Engineer: The target is the gliding motility protein GldC from a Flavobacteriales bacterium: MKKEIKFTVTLDENHIPEKLEWTASEGGGVSQEEIKALMISVWDGNEKVAKRVDLWTKEMMVDEMKYFHFQTLMTLADSLDQSTKENVVAEKIRKFGMQIGKEMDILTK

The starting nanobody, numbered sequentially along its chain, is: DVQLVESGGGLVQPGGSLRLSCAASESIFRGRLMAWYRQGPGEQRELVAVIAKDDETLYADSVKGRFTISRDNAKNMVYLLMSNLRPEDTAVYYCNRFGRGPWGQGTQVTVSS

Folding the sequences together gives this model.
Amino acid sequence: MKKEIKFTVTLDENHIPEKLEWTASEGGGVSQEEIKALMISVWDGNEKVAKRVDLWTKEMMVDEMKYFHFQTLMTLADSLDQSTKENVVAEKIRKFGMQIGKEMDILTK
Amino acid sequence: DVQLVESGGGLVQPGGSLRLSCAASESIFRGRLMAWYRQGPGEQRELVAVIAKDDETLYADSVKGRFTISRDNAKNMVYLLMSNLRPEDTAVYYCNRFGRGPWGQGTQVTVSS
Repeated sequence: MKKEIKFTVTLDENHIPEKLEWTASEGGGVSQEEIKALMISVWDGNEKVAKRVDLWTKEMMVDEMKYFHFQTLMTLADSLDQSTKENVVAEKIRKFGMQIGKEMDILTK
Repeated sequence: DVQLVESGGGLVQPGGSLRLSCAASESIFRGRLMAWYRQGPGEQRELVAVIAKDDETLYADSVKGRFTISRDNAKNMVYLLMSNLRPEDTAVYYCNRFGRGPWGQGTQVTVSS
């Protein structure tokens, strides 16, 4: 079975992202949703490096970007835990994430 | 396979209190940050509080001083004690591990005079 995920970037005349969209084929249909930001990390098995694409539109607010990074850090910790069983390391990442959430004024004591 | 069950919501007067409970499967609860979220009418789901395995807590500014998150690691339970409730606290409340689904059905909290 094959499934596709597509990202479309619309640039303005200065080559700055103006619109981001993504689609996924699931449930037998294709949905297209507008998004404000994306962070993609892909593992190149030949080069053994993570390749990154980080994009956001003009409509992405600074506070939203801070929250996006904060949430991404936490879900990365869960992904590490689930995929490798490095639960002690993942917990350290989660605790660091709580410090960062406080430092960026996303959460308070 | 039961993953998350929120309970304890209801109708309450402004200034009142409620205690929400969350029963989580061990695979969700074990060793992780747990959080409460809420979604008001026509609003996006927002983070309310988080609690680490060692009971360190952080809160959204809108609920600080009024809400208290706690956990019972032996029972895989997370709680939200809500005090001095206001109409703007009206929402469906969800618990989960931070930042990831799946989501439970939530529990409705309505603050109305």

Analyst: Every structure and outcome here is computed, not measured.

Engineer: Say we engineer L58→Y/R100→L into the binder. Gain, loss, or no real change in predicted binding?

Analyst: Loss. Binder L58, in CDR2, lies against target M98 and the L107–K109 loop, while R100, in CDR3, only grazes the target. The variant has no reliable placement, and neither substitution can be singled out. The starting sequence remains the working design.

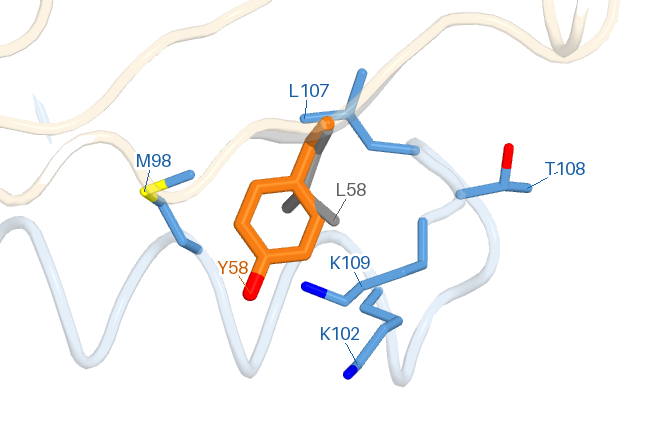
L58→Y overlaid on the earlier pose near M98 and L107–K109, with the old side chain gray, the new orange and target residues blue. These views use one predicted model apiece and draw its polar contacts as dashes; some don't hold up in repeat predictions, and the text doesn't count them.

Engineer: Is the binder improved by R32→Q/E56→M?

Analyst: It appears not; predicted binding worsens. Binder R32, in CDR1, forms a salt bridge with target D78, and E56, in CDR2, forms one with K95. Neutral replacements cannot keep these, though the pose is too uncertain to say which matters.

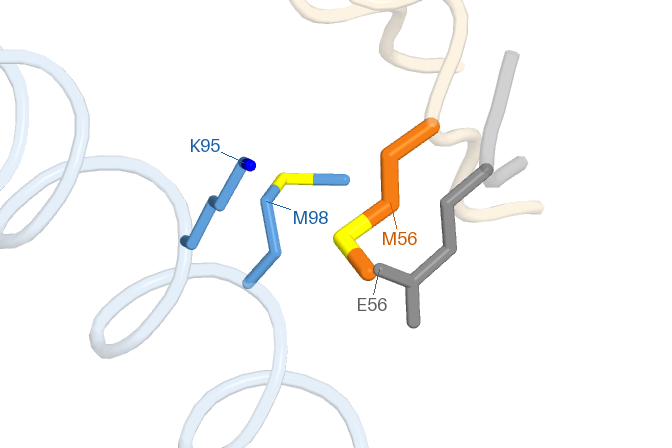
E56→M beside target K95 and M98.

Engineer: What is the predicted consequence of L58→R?

Analyst: Decline. No dependable pose emerges. Arginine probably suits leucine's place poorly, bringing positive charge to greasy M98 and L107, close to target K109.

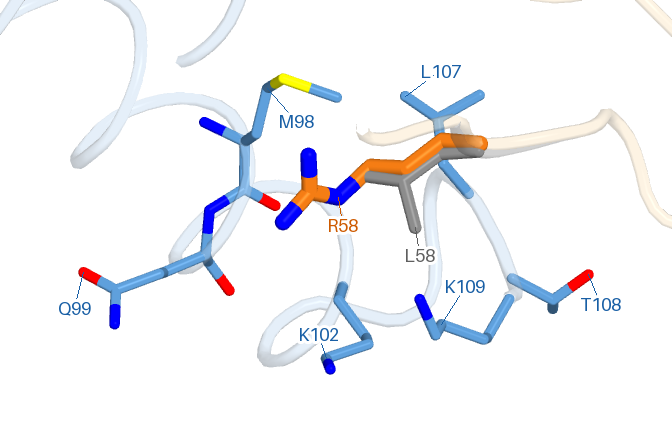
L58→R overlaid on the earlier pose near target M98, L107 and K109.

Engineer: Suppose we make E56→D/R100→N. Gain, loss, or no real change?

Analyst: No real change is predicted. The shorter acid gives up target K95 and M98 but pairs with K109, which may compensate. Binder position 100 stays peripheral. We keep neither substitution.

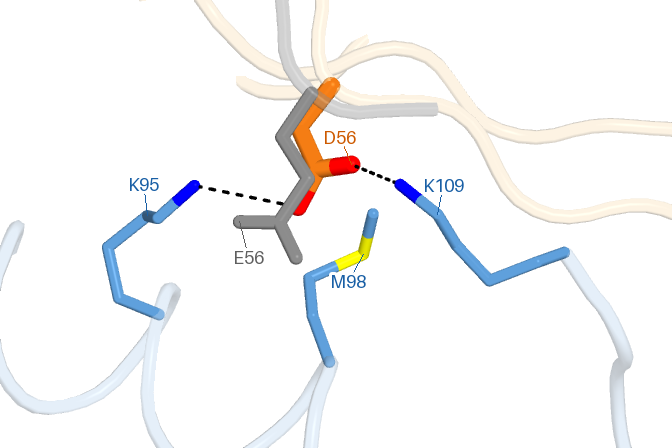
E56→D with target K95, M98 and K109.

Engineer: Does Y59→V/G99→R improve the binder?

Analyst: Apparently not; modelled binding worsens, with no trustworthy pose. Binder Y59 hydrogen-bonds to target T108, backbone to backbone, and G99 skims Q71 and T75. Valine retains those backbone groups and arginine could crowd the helix, but the cause is unresolved.

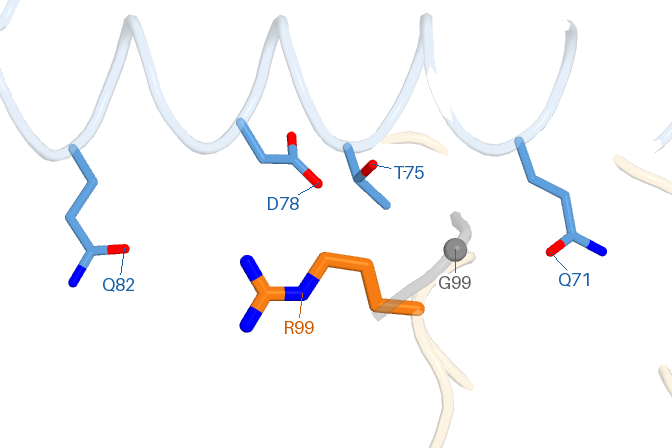
G99→R near target Q71, T75 and D78.

Engineer: A verdict on the predicted effect of E56→Y/F98→Y?

Analyst: Decline. The binder loses the acid facing target K95 and adds a hydroxyl to F98, the CDR3 ring resting on F70, Q71 and M74. Either could explain why it no longer settles convincingly.

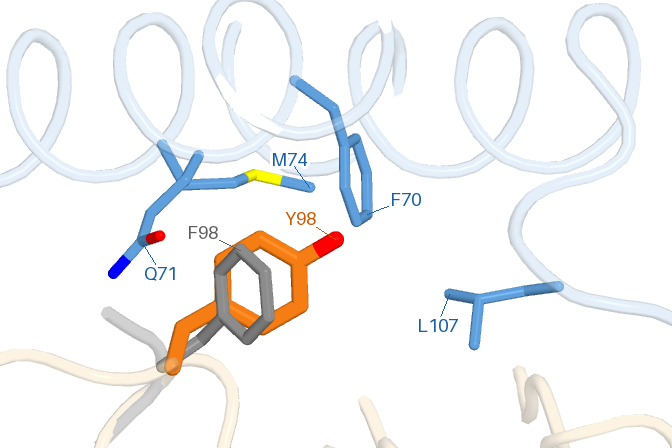
F98→Y overlaid on the earlier pose near target F70, Q71 and M74.

Engineer: Say we introduce E56→T alone. Gain, loss, or no real change?

Analyst: A predicted loss, with the pose uncertain. Threonine cannot replace the salt bridge to target K95. Since aspartate was tolerated, negative charge seems more important here than length.

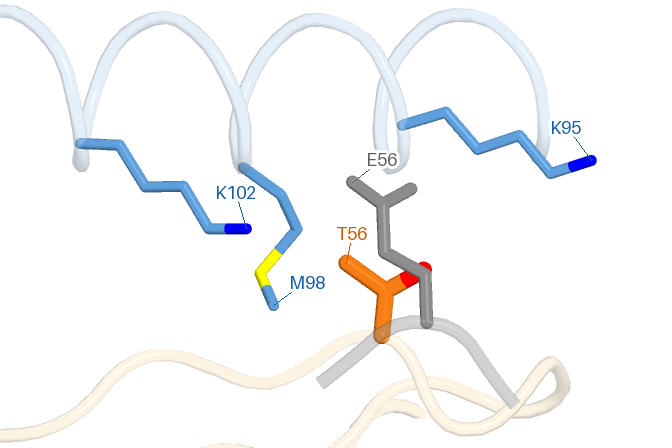
E56→T near target K95, M98 and K102.

Engineer: Is the binder improved by D54→Q/L58→T?

Analyst: It appears not; computed binding worsens. Binder D54, in CDR2, also pairs with target K95. Glutamine removes that charge, while threonine offers M98 and L107 less nonpolar surface than leucine. With no credible pose, their effects stay entangled.

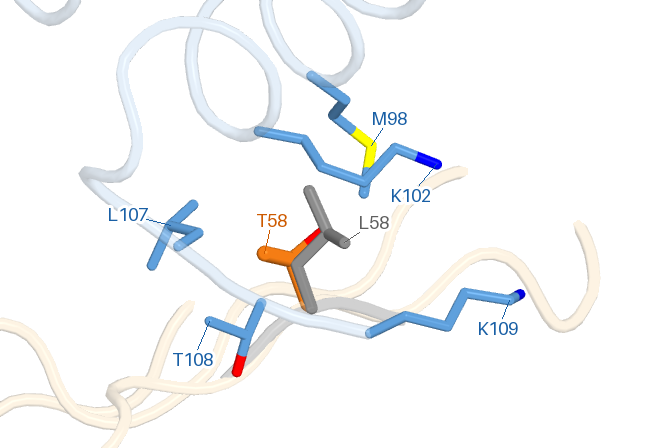
L58→T overlaid on the earlier pose near target M98 and L107–K109.

Engineer: Sum up the prediction for L33→P/Y59→E.

Analyst: Decline, without a reliable placement. Binder L33, in CDR1, nestles against target M74, R94 and M98. Proline may distort its backbone, though glutamate beside target T108 could equally be responsible.

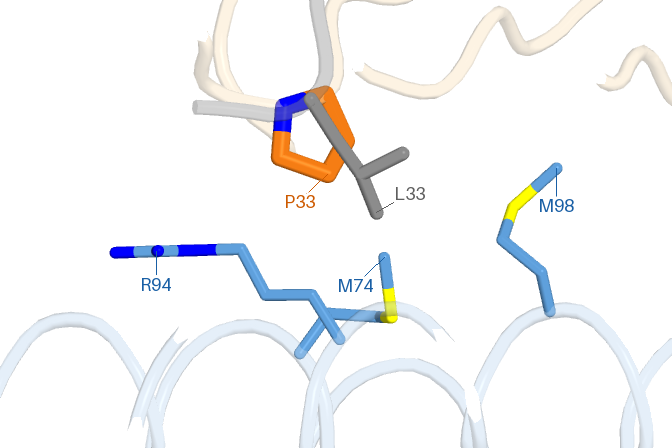
L33→P with target M74, R94 and M98.

Engineer: Say we engineer in F98→I. Gain, loss, or no real change?

Analyst: A large predicted gain, and this becomes the working design. Isoleucine keeps target Q71 and M74 but leaves F70. Binder R32 now also leans on D78, while Y59 loses a hydrogen bond to T108. A smaller, branched hydrophobe may seat better against this helix, though the contacts hardly explain so large an effect.

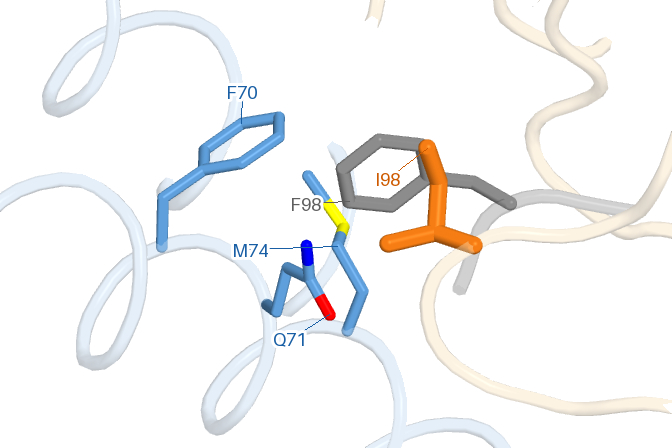
F98→I with target F70, Q71 and M74.

Engineer: Is that design improved by G31→V/L33→V?

Analyst: It appears not; the prediction is about the same. Binder position 31, in CDR1, goes from brushing target R94 to making a backbone hydrogen bond with it. V33 keeps M74 and R94 but loses M98, which binder A52 picks up. These shifts may cancel, and we keep neither substitution.

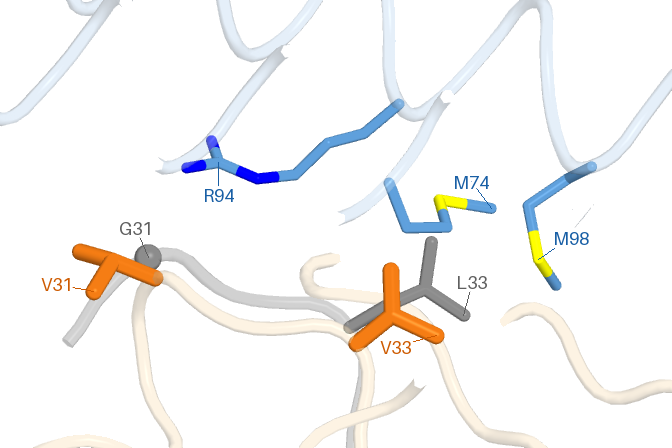
G31→V/L33→V with target M74, R94 and M98.

Engineer: A verdict on the predicted consequence of G31→N/A52→L?

Analyst: Improvement, so both join the working design. Binder N31 gains a backbone hydrogen bond with target R94. In CDR2, A52 scarcely reached the helix, whereas leucine meets R94, K95 and M98, plausibly filling space along their nonpolar stretches. Binder L33 also trades R94 for F70. Neither substitution earns the credit alone.

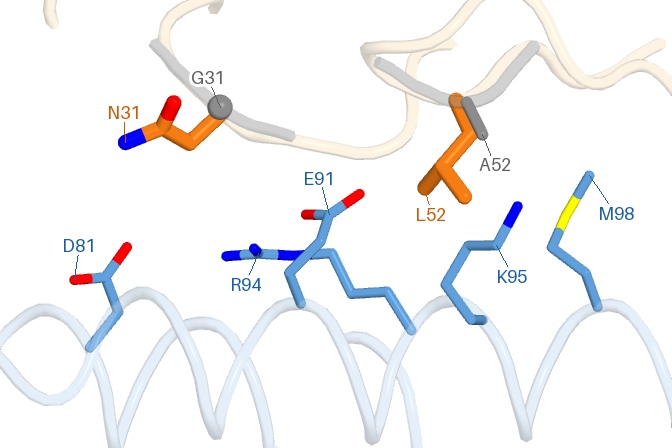
G31→N/A52→L with target R94, K95 and M98.

Engineer: Suppose we make L33→T. Gain, loss, or no real change?

Analyst: No real change is predicted, so leucine stays. Threonine holds target M74 but releases F70 and M98, and binder N31 loses its hydrogen bond. Binder I98 reaches F70 instead, perhaps offsetting this.

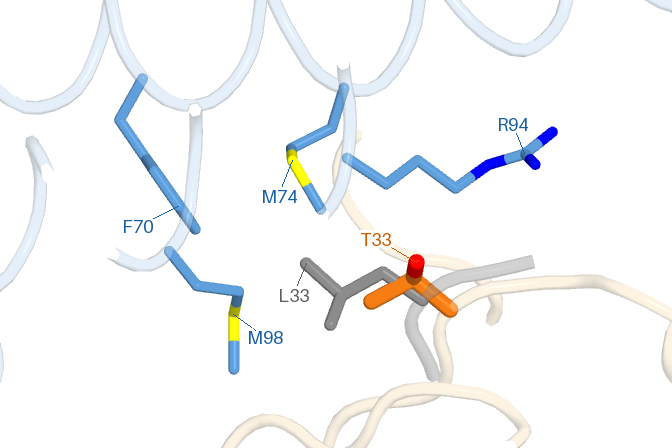
L33→T with target F70, M74 and M98.

Engineer: Does L33→T/L58→I improve the binder?

Analyst: Apparently not; predicted binding worsens sharply. Binder T33 again holds only target M74, and I58 keeps M98, K102, L107 and T108 but loses K109. A new salt bridge from binder R100 to D78 brings no rescue. Since L33→T alone was neutral, isoleucine's different branching, alone or in combination, is the likely problem.

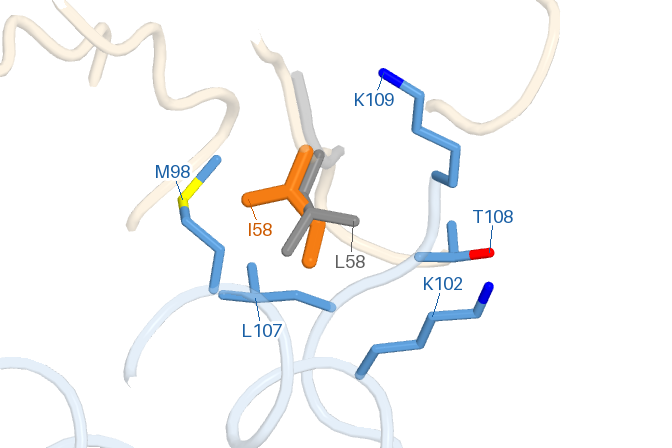
L58→I with target M98, K102 and L107–K109.

Engineer: Describe the predicted effect of R32→L.

Analyst: Decline, and a steep one. Arginine's salt bridge and packing with target D78 vanish, and leucine merely grazes R94. Binder L33 also loses F70 and M98, and V50 loses L107. A bulky hydrophobe may sit badly among these charges and unsettle its neighbors.

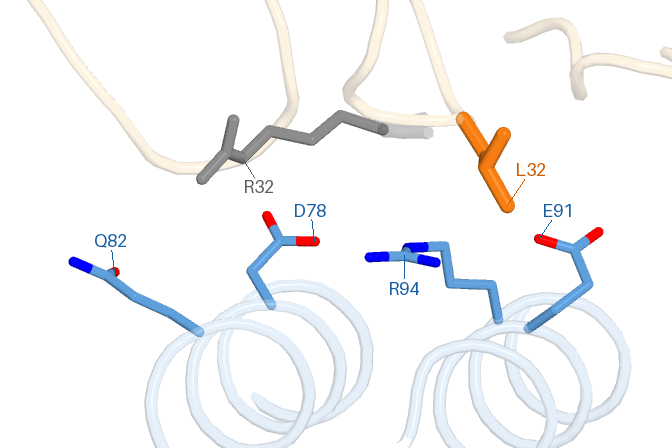
R32→L near target D78 and R94.

Engineer: Say we introduce R32→G/T57→S. Gain, loss, or no real change?

Analyst: A predicted gain, and both enter the working design. Glycine also gives up the salt bridge to target D78, so losing it cannot fully explain leucine's result. Binder S57, in CDR2, just skirts M98 and K109, as threonine did. Glycine might relax CDR1, but the contacts neither explain the gain nor separate the substitutions.

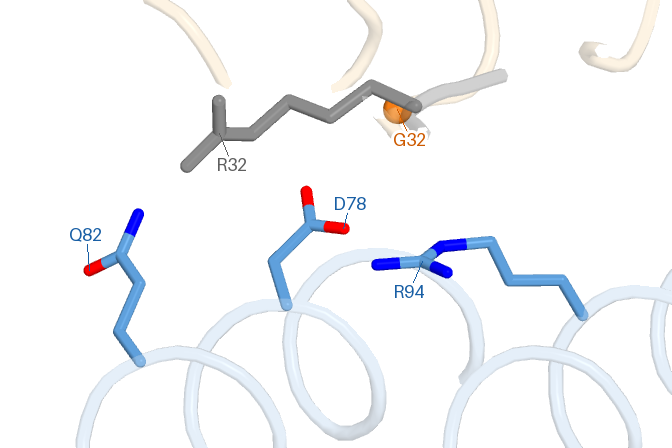
R32→G near target D78, Q82 and R94.

Engineer: Is the binder improved by N31→G/G32→K?

Analyst: It appears not; modelled binding worsens. Binder G31 loses the hydrogen bond with target R94, and K32 touches D78 without forming a salt bridge. Either the lost bond or the restored bulk could be responsible.

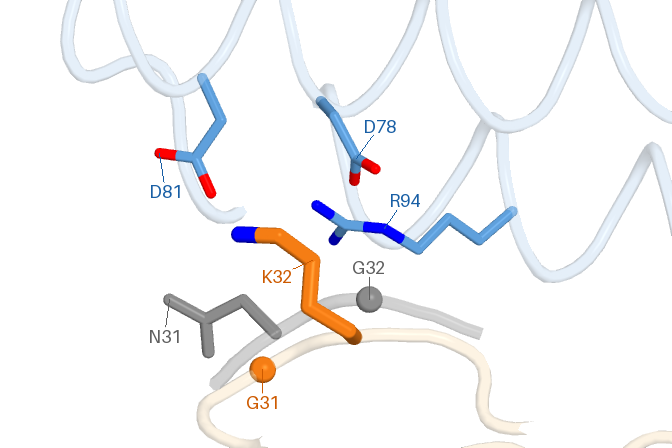
N31→G/G32→K with target D78, D81 and R94.

Engineer: Which design comes out best overall?

Analyst: The working design carrying G31→N/R32→G/A52→L/T57→S/F98→I. It is predicted to bind far better than the start, with moderate confidence in its interface.

Its sequence is: DVQLVESGGGLVQPGGSLRLSCAASESIFRNGLMAWYRQGPGEQRELVAVILKDDESLYADSVKGRFTISRDNAKNMVYLLMSNLRPEDTAVYYCNRIGRGPWGQGTQVTVSS

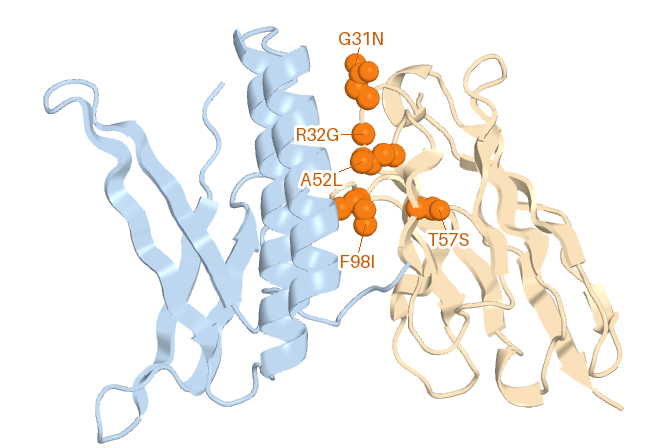
The final complex, with the target pale blue, the binder pale orange and substituted side chains as orange spheres.

Engineer: What does this target want from a binder?

Analyst: The predictions favor aliphatic side chains against its helices: binder I98 on target Q71 and M74, L52 along R94, K95 and M98, and L33 on F70, M74 and M98, although position 33 tolerates threonine. Binder L58 spans M98, K102 and the L107–K109 loop, where Y59 makes a backbone bond to T108 and framework L47 covers L107 and Y67.

Around that core, they favor acids at binder 54 and 56 facing target K95, with firmer evidence for 56. Binder N31 bonds to target R94, and R97 pairs with D78 despite lying near R94's like charge. Glycine at binder 32 is favored, though seen only together with S57.

The models argue against neutralizing binder 56, putting leucine at 32, restoring phenylalanine at 98, or replacing L58, where even isoleucine appears costly.